User: The target is a bacterial YdeI/OmpD-associated family protein.

Target sequence: MQAAKRLSKVPRYIQDALKKRPAARRQFESLAPSHRRRYVMWIDSTKRQETKVPRLEQALRLLTAGKQLGLK

Starting nanobody, numbered sequentially along the chain: QVQLVESGGGLVQAGGSLRLSCGASGTDLSSYITGWYRQASGKQRELVASIISEEYKFYADSVKGRFTISRDNAKNTVYLQMNSLKPEDTAVYYCKAVDLSSVVPTSYWGQGTQVTVSS

Backbone model:
């Protein structure tokens, strides 16, 4: 319940990606709200889908490894 | 061991259609982010289409409305339906699968299949 609530404000395509990847999801949910927003904004701020996909992949890679977004 | 094998490329006239297939062995693609990339001679490899989930598919602006990506989980195969082909679509097309479910994430690529669109 609490984990699903933390995901409810995240765009659905990001939620779906996290739901299939428990390690990344756990790390994302452990982040402070400002850090979660930072990941989401970095992925979702572009309108170009060719940029969104690599950003989503990189975010999931970092989260799965337990690493922080490097603010590129 | 994961292997991706593309097929369905070839020569086609502008306005024509092709369907590319990417069959996977050694794993179940349902947990992967899968997609198609292409590389024209002398250019960088670029994203064409990607499946994030059954509900979310992403397309490069240059192919929206013409190309459709899909996955058949029973056949463990990803497809790219390419309609209204243009000479600018000429490239080697690569299937990519990204395993992001483990601590050591791995990307897998197929060998590529040539698509040539003649005017």
């Amino acid at each position: 319940m609490q984990a699903a609530k933390r995901l409810s404000k995240v765009p659905r395509y990001i939620q779906d990606a996290l739901k299939k990847r428990p390690a990344a999801r756990r790390q994302f949910e452990s982040l402070a709200p400002s850090h979660r927003r930072r990941y989401v904004m970095w992925i979702d701020s572009t309108k170009r889908q060719e940029t969104k996909v690599p950003r989503l992949e990189q975010a999931l890679r970092l989260l799965t490894a337990g690493k922080q977004l490097g603010l590129k | 061991q994961v292997q991706l094998v593309e097929s369905g490329g070839g020569l086609v006239q502008a306005g024509g259609s092709l369907r590319l297939s990417c069959g996977a062995s050694g794993t179940d693609l349902s947990s992967y982010i899968t997609g198609w990339y292409r590389q024209a001679s002398g250019k960088q490899r670029e994203l064409v289409a990607s499946i994030i989930s059954e509900e979310y598919k992403f397309y490069a602006d240059s192919v929206k409305g013409r190309f459709t990506i899909s996955r058949d989980n029973a056949k463990n195969t990803v497809y790219l339906q390419m309609n209204s082909l243009k000479p600018e679509d000429t490239a080697v097309y690569y299937c990519k699968a990204v395993d992001l479910s483990s601590v050591v994430p791995t990307s897998y690529w197929g060998q590529g299949t040539q698509v040539t669109v003649s005017s």

Model: All structures and effects on binding here are a model's predictions, plausible estimates rather than measurements.

User: The first candidate is S31N, in CDR1. The serine's backbone hydrogen-bonds to target R21. What happens?

Model: The mutation is predicted to be harmless, with no real gain, so the template stays. Asparagine keeps the same bond, which needs no particular side chain. Elsewhere, binder I33 loses contact with target E57, and binder L100 loses its backbone bond to target T64.

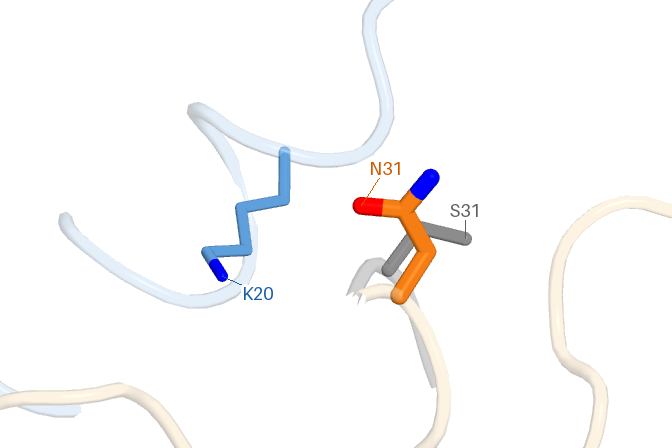
S31N near target K20, with the old side chain in gray, the new one in orange and target residues in blue. Here and below, any dashes link polar atoms that lie close in one sampled model; the text goes by what most predictions agree on, which may be fewer bonds.

User: What about Y56F, in CDR2? The tyrosine lies against target R12, Y13 and D16.

Model: That brings a large predicted gain and becomes the template. Phenylalanine touches the same residues, while binder E55 gains a salt bridge to target R12 and binder S30 loses a backbone bond to target K20. The ring seems to be the useful part, and the hydroxyl may cost water contacts without finding a partner.

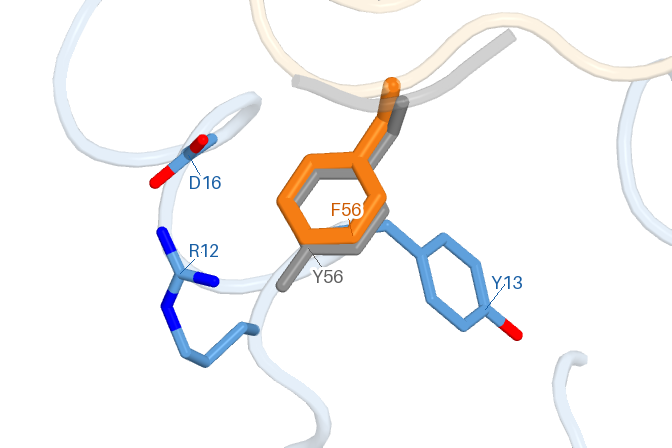
Y56F with target R12, Y13 and D16.

User: Nearby, binder F58 sits against target Y13, Q49, K52 and V53. How does F58V fare?

Model: It ranks far lower and is dropped. The model cannot place this candidate with confidence, so there are no reliable new contacts to describe. Valine is probably too short to span a patch that the ring covers.

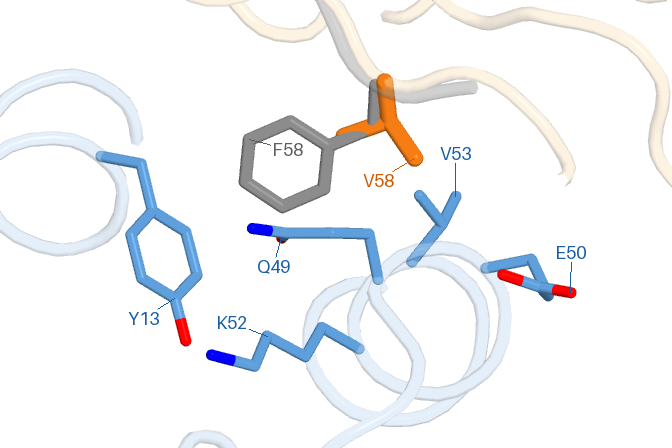
F58V with target Y13, Q49, E50, K52 and V53.

User: In CDR3, V98 only grazes target E57 and R61. What does V98I do?

Model: It is expected to reduce affinity sharply, so valine stays. Isoleucine rests against E57, and binder L100 gains contact with target R21. These added contacts do not explain the loss.

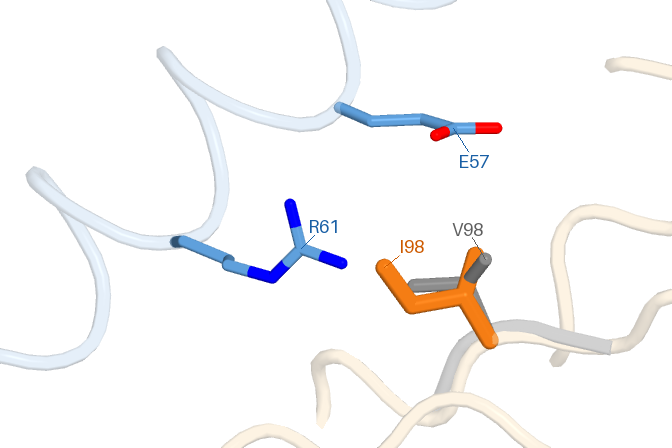
V98I with target E57 and R61.

User: And F56G, at the ring that meets target R12, Y13 and D16?

Model: This is a predicted loss, and the template is unchanged. Glycine hardly reaches Y13, and the salt bridge from binder K96 to target E57 disappears. Binder I52 and E55 pick up contacts with target A17 and R12, respectively, but these apparently cannot replace the ring's broad surface.

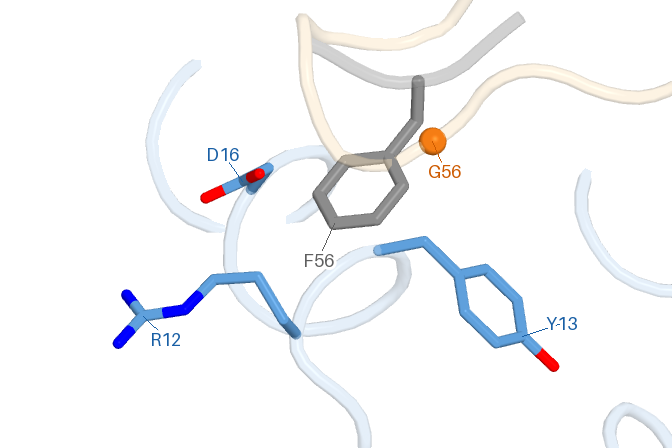
F56G with target R12, Y13 and D16.

User: Binder P105, in CDR3, touches target R61. What comes of P105M?

Model: It ranks higher and is carried forward alongside Y56F. Methionine reaches target R21, E57, L60 and R61, and its backbone hydrogen-bonds to R61. A long, flexible, nonpolar side chain probably suits the leucine and the carbon stems of those charged residues. Other contacts shift too: binder L100 leaves target L60 for K20 and R21, and binder S30 regains its bond to K20. Binder S31 loses its bond to R21, and binder E55 its salt bridge.

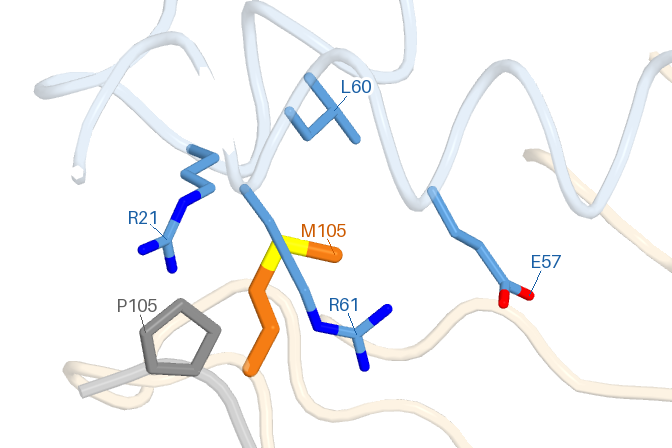
P105M with target R21, E57, L60 and R61.

User: On this template, binder F58 still contacts target Y13, Q49, K52 and V53. How about F58L?

Model: The mutation is predicted to be harmful and is not kept. Leucine holds K52 and V53 but gives up Y13 and Q49, and neighboring binder Y59 loses its backbone bond to Q49. Being nonpolar seems insufficient without the ring's reach.

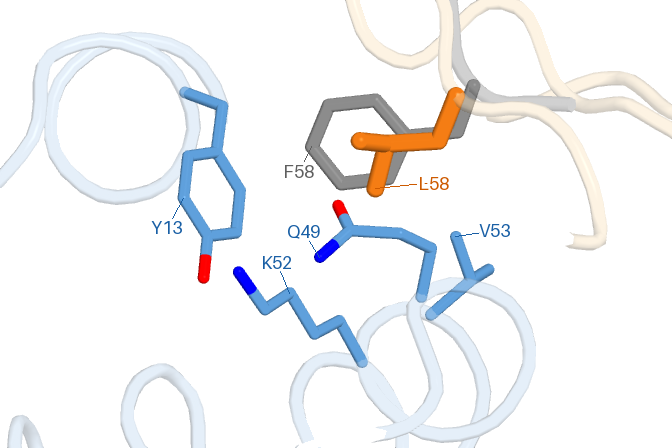
F58L with target Y13, Q49, K52 and V53.

User: What if that same phenylalanine takes a polar replacement, F58N?

Model: The candidate ranks much lower, so F58 remains. Asparagine hydrogen-bonds to the backbone of target Q49 and touches Q49 and V53, but leaves Y13 and K52. Binder L47 and I52 also lose target V53, and I52 loses target L56. The new bond appears to be poor compensation for a loosened hydrophobic cluster.

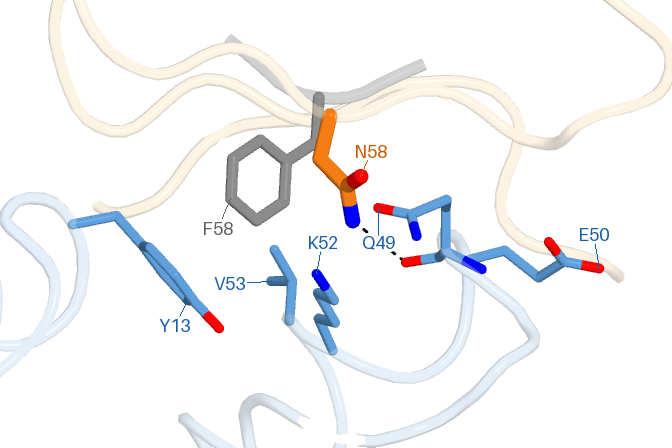
F58N with target Y13, Q49, E50, K52 and V53.

User: How does F56P compare, given the ring's contacts with target R12, Y13 and D16?

Model: Affinity is expected to fall, and the mutation is set aside. Proline keeps only Y13. Binder E55 is no longer close to the like-charged target D16, yet that relief does not rescue the candidate. As with glycine, the missing ring is the likely cause.

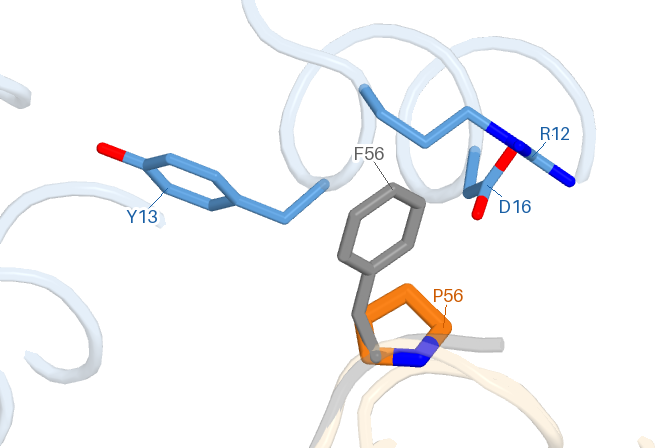
F56P with target R12, Y13 and D16.

User: Binder S31 now just brushes target K20. What does S31N do on the Y56F/P105M template?

Model: Here it is predicted to be helpful, and it joins the template. Asparagine lies against K20 and hydrogen-bonds to its backbone, while binder E55 recovers its salt bridge with target R12. The intervening mutations may have positioned CDR1 so that the amide can reach a partner. A mutation that is neutral in one background can matter in another.

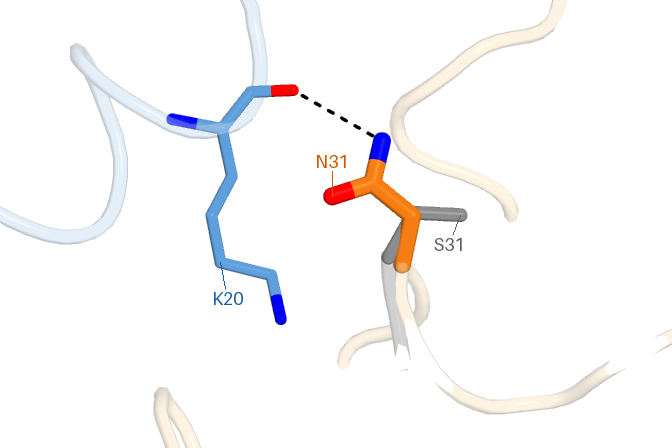
S31N with target K20.

User: Then N31I, replacing the asparagine that touches target K20 and bonds to its backbone?

Model: It ranks lower, so N31 stays. Isoleucine makes only a glancing contact with K20, and its side chain cannot hydrogen-bond, which probably accounts for the drop. A new contact between binder K64 and target Q49 does not offset it.

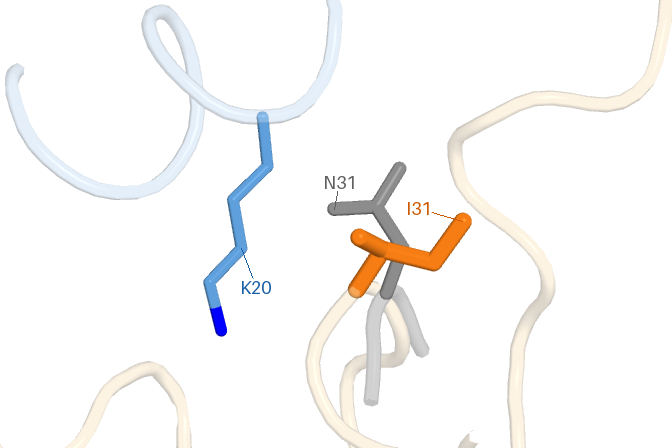
N31I with target K20.

User: What about F58I, where the ring covers target Y13, Q49, K52 and V53?

Model: The result is a predicted loss, and the template holds. Isoleucine retains Y13, Q49 and V53 but misses K52. Binder I52 gains target Y13 and binder D61 gains a backbone bond to target E50, but binder Y59 loses its bond to Q49, as it does with leucine. A branched chain seems only a partial substitute for a flat ring.

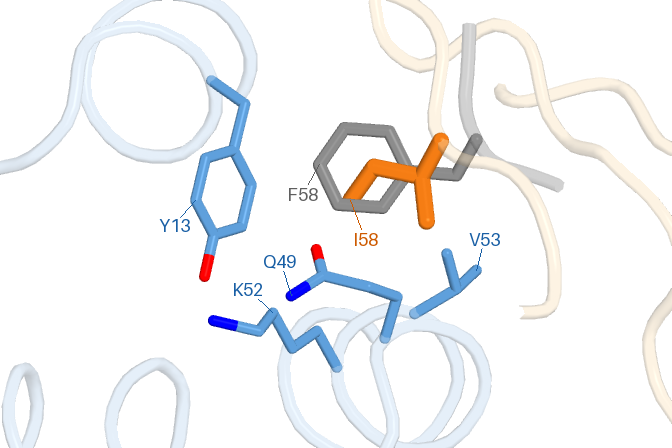
F58I with target Y13, Q49, K52 and V53.

User: In CDR3, S102 bonds to target R21 through its backbone. What is the effect of S102G?

Model: The ranking is essentially unchanged, and the template keeps serine. Glycine preserves the backbone bond, although binder M105 loses contact with target E57. The serine side chain seems to contribute little.

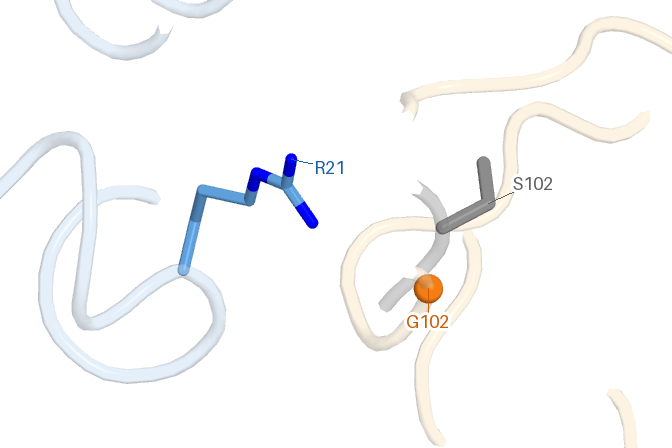
S102G with target R21.

User: And S102I, at that same serine with its backbone bond to target R21?

Model: That is expected to reduce affinity and is not adopted. The bond survives, but isoleucine adds no contact, and binder N31 no longer rests against target K20. A bulky branched residue may constrain the loop in a way serine and glycine do not, though the contacts leave the cause uncertain.

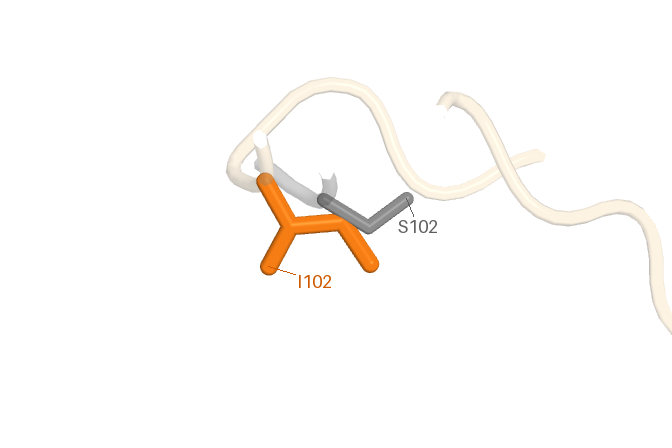
S102I, with no target residue close enough to be drawn.

User: How does F58H do, swapping the ring that meets target Y13, Q49, K52 and V53 for another?

Model: It is predicted to be very harmful, so phenylalanine stays. Histidine keeps Y13, K52 and V53 but loses Q49. Binder I52 shifts from target V53 and L56 to Y13, and binder S53 no longer lies against target D16. A smaller, more polar ring apparently fails to support the surrounding nonpolar contacts, so aromaticity alone is not enough.

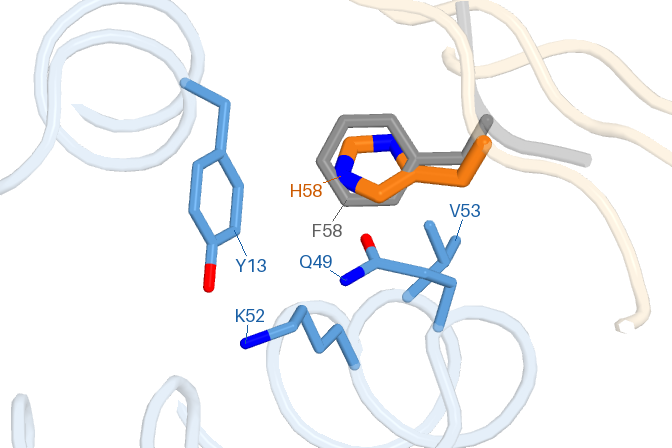
F58H with target Y13, Q49, K52 and V53.

User: Binder M105 contacts target R21, E57, L60 and R61, with a backbone bond to R61. What about M105K?

Model: A large predicted loss follows, and methionine is retained. Lysine finds no stable contact with the target, and binder S30 and N31 both lose their hold on target K20. Binder V98, L100 and T106 gain contacts, but not enough to compensate. Lysine has a similar length, so its charge is the likely problem: target R21 and R61 could repel it despite the nearby E57.

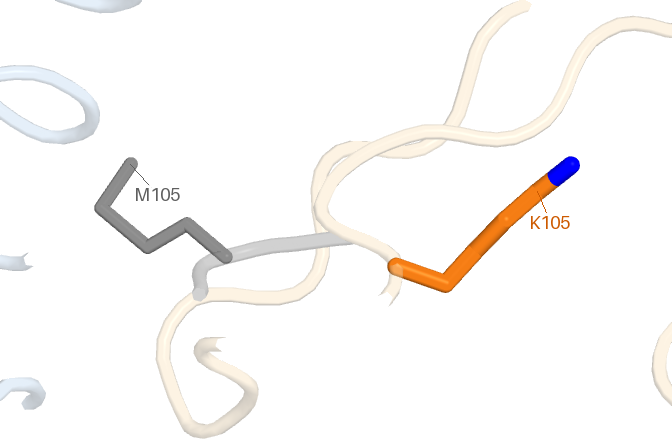
M105K, with the old binder laid onto the new pose and no target residue close enough to be drawn.

User: And F58S, in place of the ring against target Y13, Q49, K52 and V53?

Model: It ranks far below the template and is discarded. Serine only skims target Q49, E50 and V53. Its binder neighbors rearrange: L47 trades target V53 for P54, I52 trades target L56 for Y13, F56 reaches V53, and S53 loses its hydrogen bond to target D16. This suggests that F58 both covers its own patch and holds nearby residues in place.

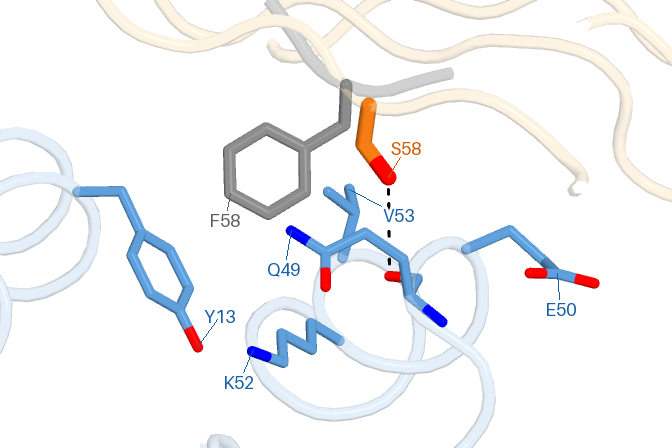
F58S with target Y13, Q49, E50, K52 and V53.

User: Which design ranks highest overall?

Model: S31N/Y56F/P105M, which ranks far above the starting nanobody and has a confidently predicted interface.

Final sequence: QVQLVESGGGLVQAGGSLRLSCGASGTDLSNYITGWYRQASGKQRELVASIISEEFKFYADSVKGRFTISRDNAKNTVYLQMNSLKPEDTAVYYCKAVDLSSVVMTSYWGQGTQVTVSS

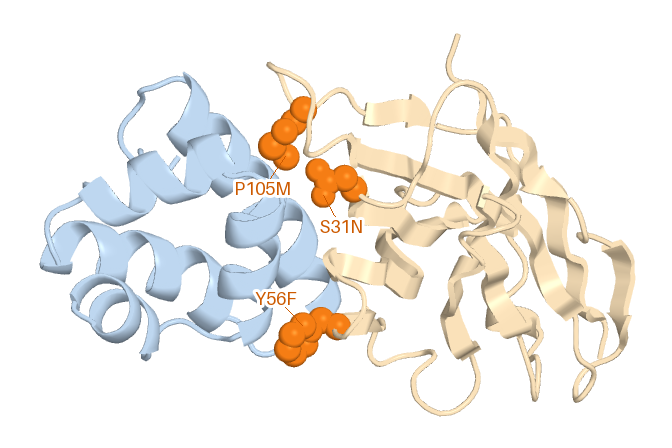
The whole final complex, with the target in pale blue, the binder in pale orange and the side chains that differ from the start as orange spheres.

User: What does this target want from a binder?

Model: The predictions favor large, nonpolar rings in CDR2 against the target's helices. Binder F58 covers target Y13, Q49, K52 and V53, and outranks every replacement tried, with leucine and isoleucine costing less than valine or polar residues. Binder F56 covers target R12, Y13 and D16, and is preferred to tyrosine, glycine and proline. Around them, binder L47 and I52 meet target V53, and I52 also meets L56.

In CDR3, the predictions favor a long, uncharged side chain at 105, where methionine spans target R21, E57, L60 and R61. Position 102 bonds through its backbone and does best with a small residue. In CDR1, asparagine at 31 is favored for its bond to the backbone of target K20, a benefit seen only with F56 and M105 present. Salt bridges from binder E55 to target R12 and binder K96 to target E57 accompany these contacts, though neither is tested directly.

The changes predicted to weaken binding, and so best avoided, are shrinking either ring, adding polarity at 58, placing a positive charge at 105, and putting isoleucine at 31, 98 or 102.